# Mutating a minibinder against heme oxygenase

The target is heme oxygenase from Pontixanthobacter luteolus.

Target sequence: MREATSAEHELTELAFEKFDLANPADYTAFLTVHRAALAELEPGLQHAGWSEWKPRLPMAADDLLTLSGEIHVSPCSADRQYDDAAAWGVQYVLEGSRLGGQILCQRIPTGSPRSYLASTPETGRNWRAFCDALDEQAQQHPTAWLDRALTGAKSAFRTFQTLAHKSESSE

Starting binder: SFEFFKKILEASAGNKFFSLSMAVALKDMAVYLYKRGKISEEEFEELYSEAEEIKKEAIERLEQ

Folding the sequences together gives this model.
């Protein structure tokens, strides 16, 4: 019986297995997907969710510029509007994703730009501050608020999955 | 907010790109919330062990 490994039924996750971050071309492709996803997700977060949240699109874009020598134009017209709870959910995915960056950062080629993946002591403190703020918001709202936040988080996951899948199919 | 964090972990497990990052984040949060008395020992053990398994699987995939 196929159960147990939580998402093994989800074949969409296979799209990311092809990014060998030690391979420079794969690292460039990885950052390209991330930049594109952030370009879709982050503009709508300027006025919703946690007020202390800061975008990371510039870091991904700067790293790509260093790797490819090309200016990556943001599609930026992504006018994705969030209800406030959903924005917290998107921010949760984006903020939480930073904590694995140290592990991933160890696998990229020596000398590669790493401003997007690199972690600092502020990364953990910022994550905990975000989660305290999120918990406070959850306590001030009915349970349905958390369901809307979860919907936002799932939309962020789907954005990355969709863009990674498109990247794979262009091979 | 234990329910929310657990649901996020479950949603992230199907995304190899995010499963490592979210597992690391949720382990840190589980320790933090437990030390602050916000979740029970049973809730902590459930979240932490599930996140640890996801992290282990994700690291194994990266090292292939």
């Amino acid at each position: 019986m196929r159960e147990a490994t939580s998402a093994e039924h989800e074949l969409t996750e296979l799209a990311f297995e092809k990014f060998d971050l030690a391979n420079p071309a794969d690292y460039t492709a990885f950052l390209t997907v991330h930049r594109a996803a952030l370009a879709e997700l982050e503009p709508g977060l300027q006025h919703a969710g946690w007020s202390e949240w800061k975008p990371r699109l510039p870091m991904a874009a700067d790293d790509l510029l260093t790797l490819s020598g090309e200016i990556h134009v943001s599609p930026c017209s992504a006018d994705r509007q969030y209800d406030d709870a959903a924005a917290w959910g998107v921010q949760y995915v984006l903020e939480g994703s930073r904590l694995g960056g140290q592990i991933l950062c160890q696998r990229i080629p020596t000398g590669s730009p790493r401003s997007y993946l690199a972690s600092t002591p502020e990364t953990g403190r910022n994550w905990r501050a975000f989660c305290d703020a999120l918990d406070e918001q959850a306590q001030q709202h009915p349970t349905a608020w958390l369901d809307r936040a979860l919907t936002g988080a799932k939309s962020a996951f789907r954005t990355f999955q969709t863009l990674a899948h498109k990247s794979e199919s262009s091979e | 907010s234990f329910e929310f964090f657990k649901k996020i972990l479950e949603a992230s497990a199907g995304n190899k790109f995010f499963s490592l990052s979210m597992a690391v984040a949720l382990k840190d949060m589980a320790v933090y919330l437990y030390k602050r008395g916000k979740i029970s020992e049973e809730e902590f053990e459930e979240l932490y062990s599930e996140a640890e398994e996801i992290k282990k699987e994700a690291i194994e995939r990266l090292e292939q």

All structures here are computed, so every effect on binding is a prediction rather than a measurement.

1. D28, in the binder's second helix, forms a salt bridge with target R128. Does D28->Q help or hurt binding? It is predicted to help greatly, and this mutant becomes the incumbent, the design that further mutations build on. Q28 gives up the bridge and rests against target L99, while contacts along the first helix shift. A neutral amide may suit this partly hydrophobic spot better than a charge.

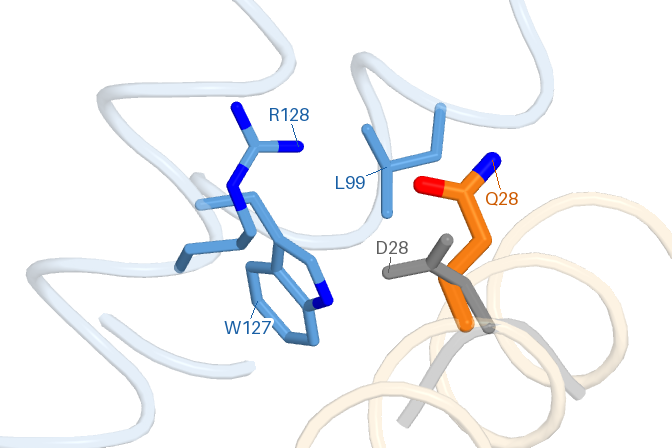
D28->Q near target L99, W127 and R128, with the old side chain gray, the new one orange and target residues blue. Only one of the repeated predictions is pictured each time, with dashes for its possible hydrogen bonds; a bond that most other predictions lack is treated as absent in the text.

2. Binder M22, in the second helix, touches target Y92, V93, G96 and F157, while L62, in the third, meets target L104 and R107. Do M22->L and L62->R together strengthen or weaken binding? They are predicted to weaken it sharply. No reliable complex emerges. Branching at 22 or charge at 62 could be responsible, but the effects cannot be separated.

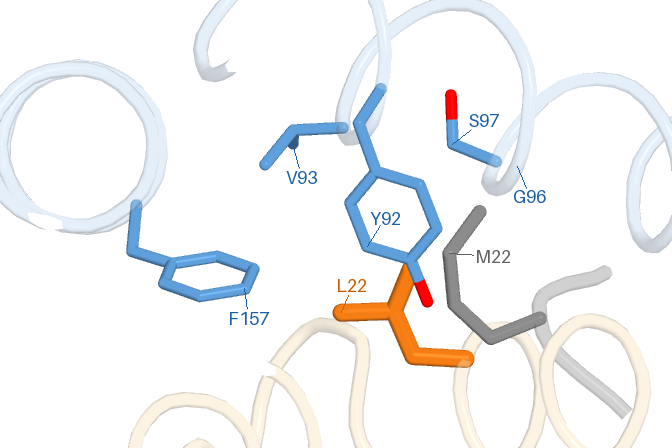
M22->L among target Y92, V93, G96, S97 and F157.

3. A11, in the binder's first helix, lies against target K154 and F157, and binder L62 against target L104 and R107. Is it true that A11->G with L62->M makes a weaker binder? Yes, predicted binding falls steeply, and the binder's placement becomes uncertain. Glycine may loosen the helix, or methionine may fit less snugly than leucine.

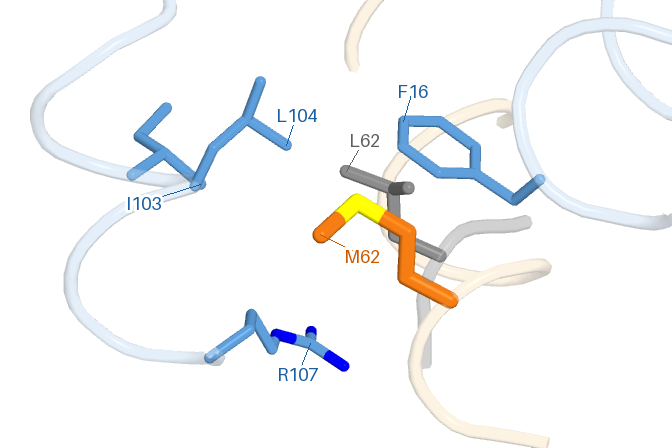
L62->M beside target F16, I103, L104 and R107.

4. Early in the second helix, binder F17 nestles among target F30, H34, S97 and L104. Does F17->M help or hurt? It hurts predicted binding badly. There is no trustworthy bound structure to inspect, but a flexible chain probably cannot replace a broad, rigid ring in this partly aromatic pocket.

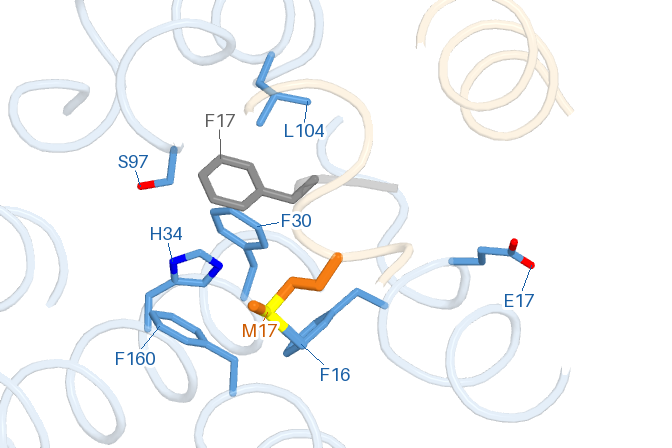
F17->M with target residues including F30, H34, S97 and L104.

5. Binder A11 touches target K154 and F157, and A25, midway along the second helix, sits against target G96 and W127. Do A11->F and A25->E strengthen or weaken binding? The prediction is much weaker binding, with no dependable docking. Both mutations add bulk where room may be scarce, and glutamate could also bury a charge.

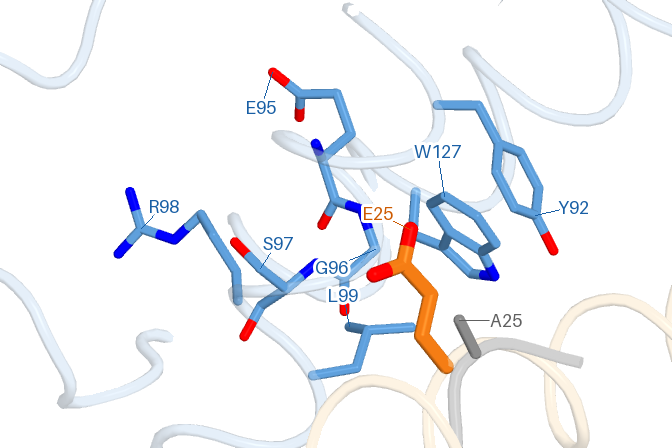
A25->E overlaid on the earlier design's pose, near target G96, L99 and W127.

6. Farther along the second helix, binder Y32 contacts target R128 and C131 and hydrogen-bonds to target D132. Is it true that Y32->H weakens binding? It is, by a wide predicted margin. The modelled complex is too uncertain to read, though histidine's shorter reach plausibly costs both the hydrogen bond and some surface contact.

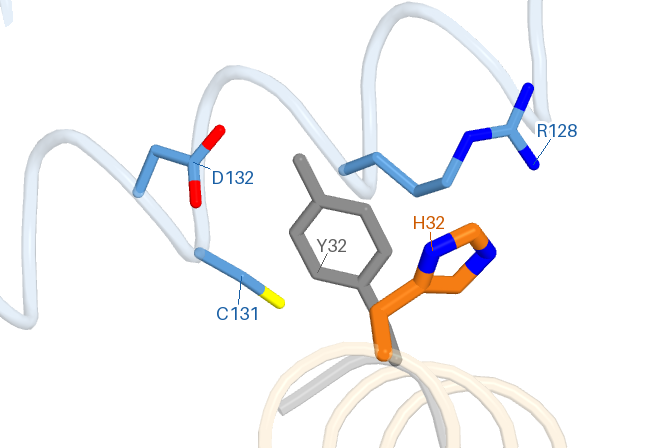
Y32->H overlaid on the earlier design's pose, beside target R128, C131 and D132.

7. In the first helix, binder I8 fits against target Y92, A153 and F157. Does I8->V help or hurt? It is predicted to hurt severely, leaving no convincing bound arrangement. Valine is only one carbon smaller, which suggests that this hydrophobic patch needs to be filled closely.

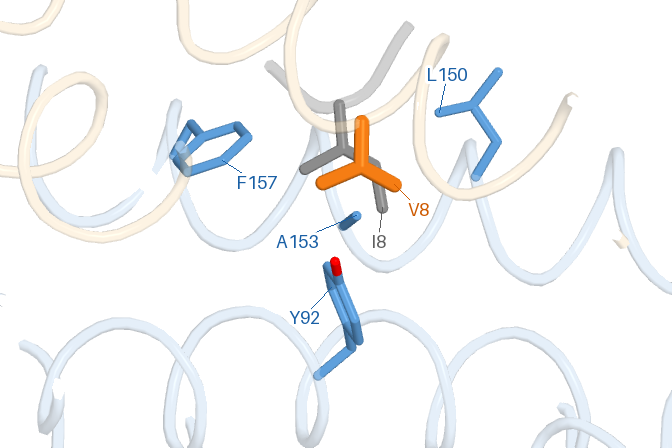
I8->V among target Y92, L150, A153 and F157.

8. Binder S21, in the second helix, lies against target S97 and hydrogen-bonds to its backbone. Does S21->W strengthen or weaken binding? It is expected to weaken it greatly, and the binder cannot be placed with confidence. Tryptophan removes the hydroxyl and is probably too large to sit so near the target's main chain.

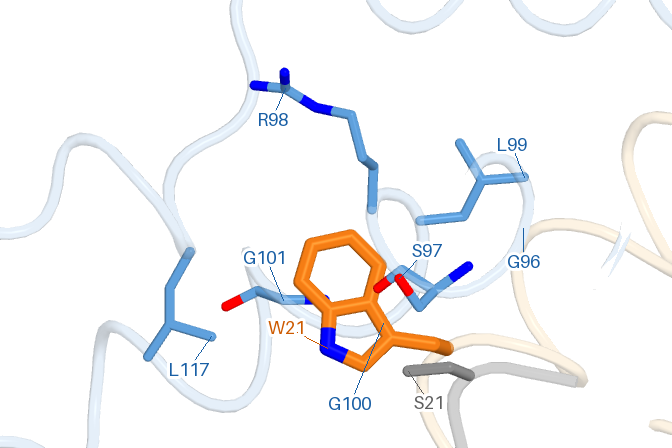
S21->W overlaid on the earlier design's pose, near target G96 through G101 and L117.

9. In the first helix, binder F4 touches target L146, A149 and L150, while binder A13 has no consistent partner. Is it true that F4->Y with A13->E weakens binding? Yes, the computed loss is large, and no clear binding mode remains. A hydroxyl may be unwelcome on that greasy patch, although the new glutamate could also contribute.

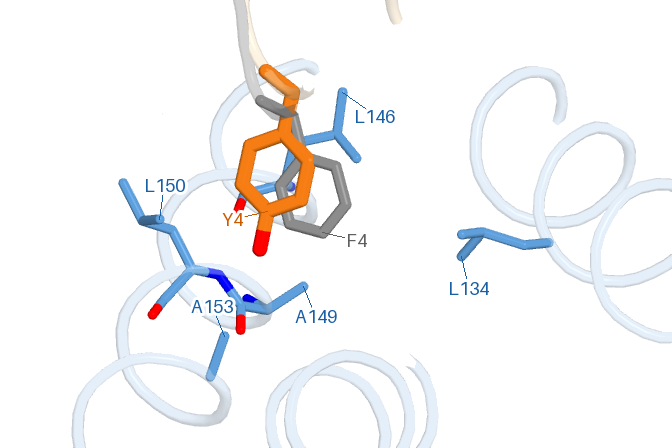
F4->Y overlaid on the earlier design's pose, near target L146, A149 and L150.

10. Binder M29, in the second helix, touches target C131. Does M29->Q help or hurt? It helps predicted binding greatly and joins Q28 in the incumbent. Q29 still reaches target C131, now leans on target Y92 and W127, and hydrogen-bonds to Y92. Glutamine is about as long as methionine, so it likely fills similar space while giving the tyrosine a polar partner.

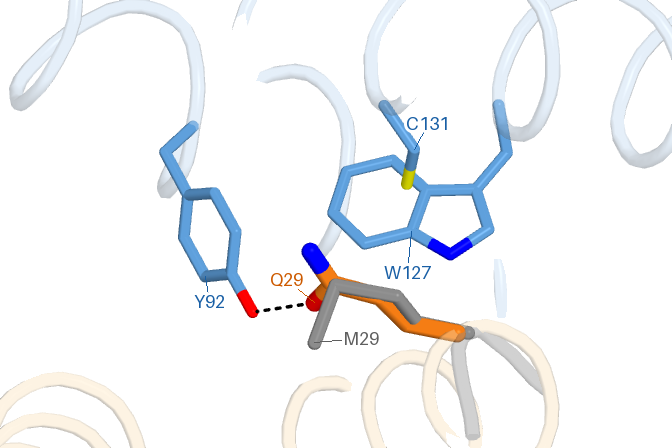
M29->Q beside target Y92, W127 and C131.

11. Binder R36, late in the second helix, forms a salt bridge with target D132, as binder E63, in the third, does with target R107. Is it true that R36->K with E63->D weakens binding? No, predicted binding improves, and the incumbent takes both mutations. Both bridges survive with shorter side chains. These may suit the spacing better, but the contacts offer no clear explanation, and neither mutation can be credited alone.

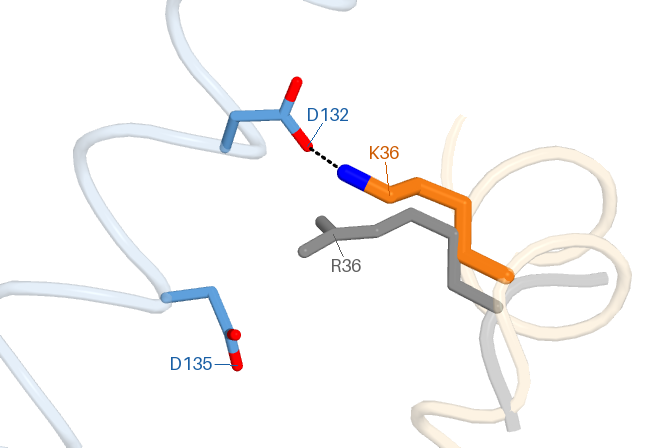
R36->K near target D132 and D135.

12. Binder F5, in the first helix, rests on target Y92. Does F5->Y strengthen or weaken binding? It is predicted to weaken it. Y5 keeps that contact, but binder I8 shifts from target A153 and F157 to L150. Accommodating the hydroxyl may nudge the first helix out of its preferred seat.

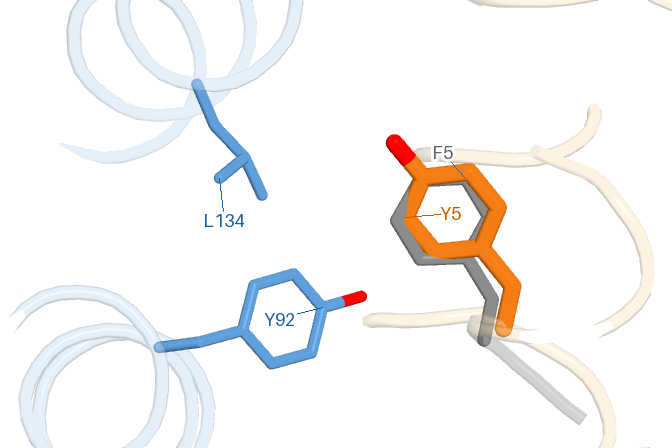
F5->Y beside target Y92 and L134.

13. Binder L26, in the second helix, only grazes target Y92. Does L26->V help or hurt? It hurts predicted binding. V26 is just as peripheral, yet binder I8 again trades target A153 and F157 for L150. The effect may be indirect, since valine is smaller and less favorable in a helix and could alter the binder's own packing.

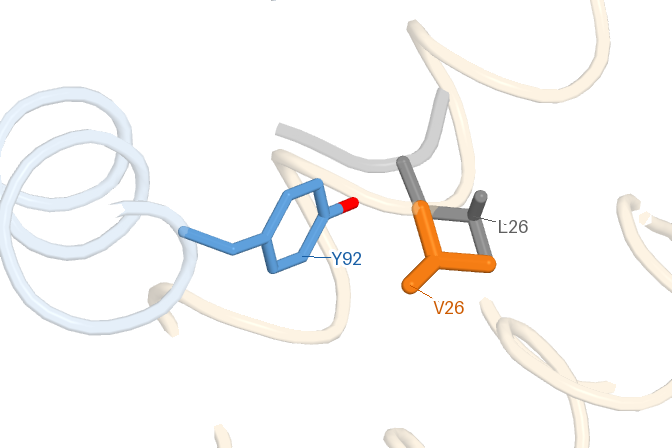
L26->V near target Y92.

14. Binder A25 is tucked against target G96, L99 and W127, and its backbone hydrogen-bonds to that tryptophan. Does A25->I strengthen or weaken binding? Modelled binding is far weaker, with no credible docked structure. The helices probably approach too closely here for a larger side chain, which also fits the earlier mutant containing A25->E.

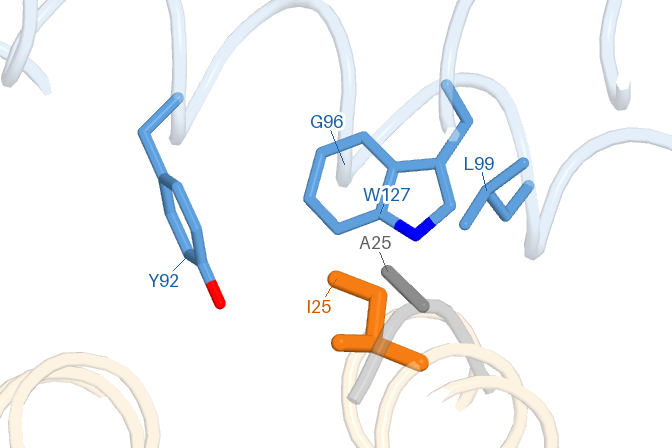
A25->I among target Y92, G96, L99 and W127.

15. In the third helix, binder I59 just brushes target I103 and R107. Is it true that I59->G makes a weaker binder? Yes, it is predicted to be much weaker. G59 makes no lasting contact with the target. With so little direct contact to lose, the likelier cause is that glycine destabilizes the helix or its packing within the binder.

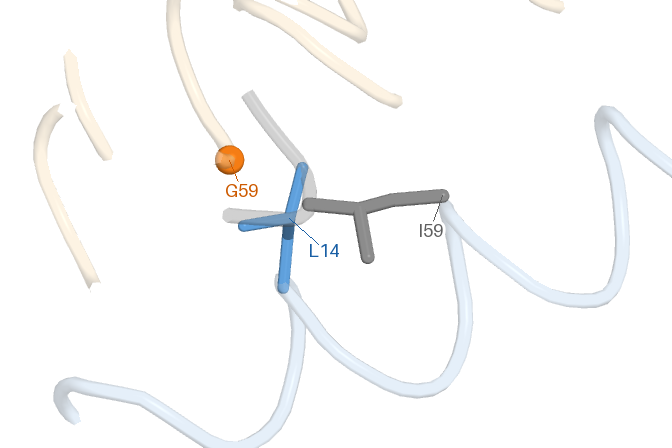
I59->G with target L14, the old binder overlaid on the new pose.

16. Binder I8 still sits against target Y92, A153 and F157. Does I8->L help or hurt? It hurts substantially in the prediction. L8 touches target Y92 and L150 but misses A153 and F157, and binder Q29 loses target W127. Leucine and isoleucine are the same size, so the position of the branch seems to matter.

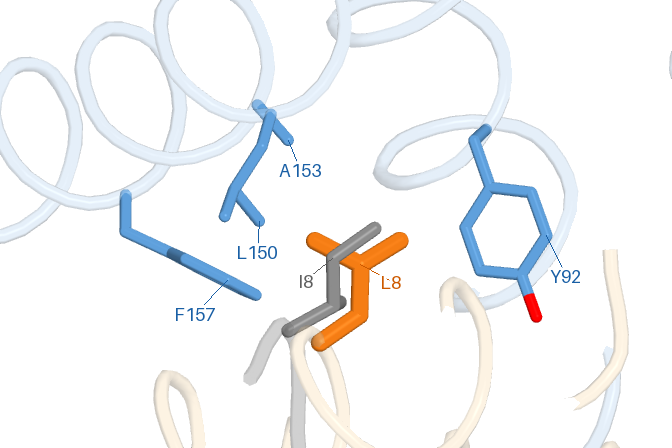
I8->L among target Y92, L150, A153 and F157.

17. In the incumbent, binder F17 is surrounded by target F16, F19, L21, F30 and L104. Does F17->Y strengthen or weaken binding? It is predicted to weaken it markedly. Y17 keeps those neighbors and even hydrogen-bonds to the backbone of target F19, so its own contacts do not explain the loss. Burying the hydroxyl may cost more than the bond repays.

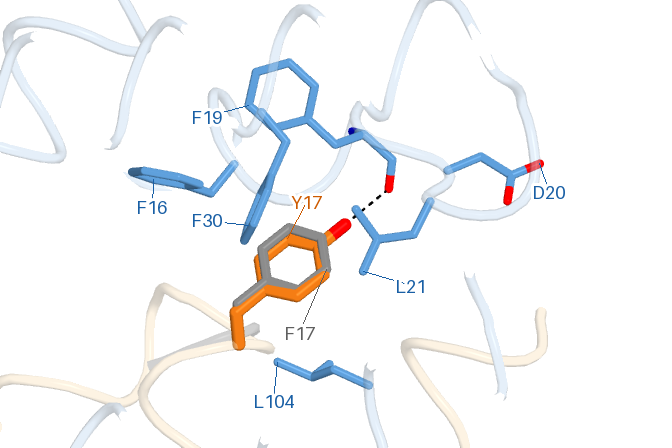
F17->Y among target F16, F19, D20, L21, F30 and L104.

18. Binder I8 presents a branched side chain to target Y92, A153 and F157. Is it true that the unbranched replacement I8->M weakens binding? Yes, predicted binding drops heavily. M8 reaches the same residues, but binder Q28 loses target L99, and binder Q29 no longer nestles against target Y92 and W127. Together with the valine and leucine mutants, this suggests that isoleucine's particular shape helps seat both helices.

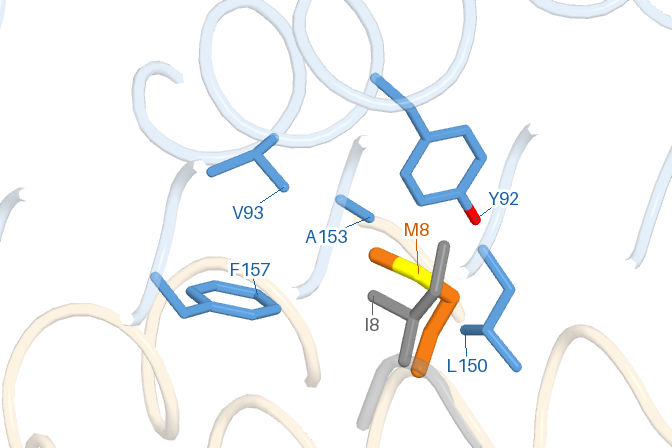
I8->M among target Y92, V93, L150, A153 and F157.

The best design overall is mutant 11, which carries D28->Q, M29->Q, R36->K and E63->D and is predicted to bind far better than the starting binder.

Final sequence: SFEFFKKILEASAGNKFFSLSMAVALKQQAVYLYKKGKISEEEFEELYSEAEEIKKEAIERLDQ

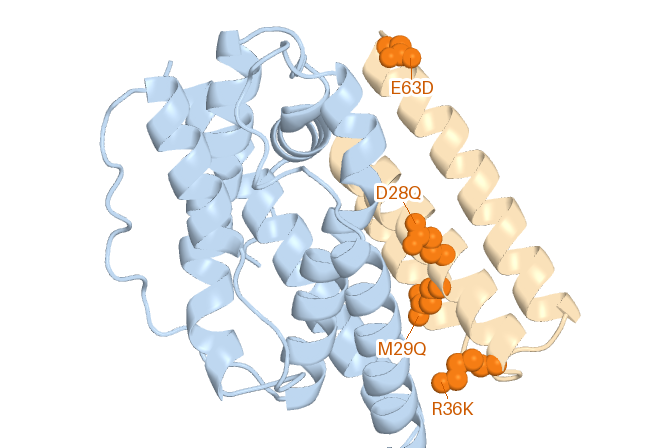
The whole final complex, with the target pale blue, the binder pale orange and side chains that differ from the start as orange spheres.

Against this target, the predictions favor a closely fitted hydrophobic center. That means isoleucine at binder position 8, against target Y92, A153 and F157, and phenylalanine at 17, in the pocket around target F30 and L104. Binder F4, F5, F18, M22 and L62 extend this surface, though of these only F5 is mutated alone and F18 is untested. Where the second helix passes target G96 and S97, small residues are favored: serine at 21 and alanine at 25.

Beyond that center, the predictions favor polar side chains on the binder: glutamine at 28 near target L99, glutamine at 29 to bond with target Y92, and tyrosine at 32 to reach target D132. Lysine at 36 and aspartate at 63, favored as a pair, complement target D132 and R107.

They argue against bulk at binder positions 21 and 25, reshaping position 8, adding hydroxyls to the rings at 5 and 17, and trimming L26 or I59, which may support the binder's fold despite having little contact with the target.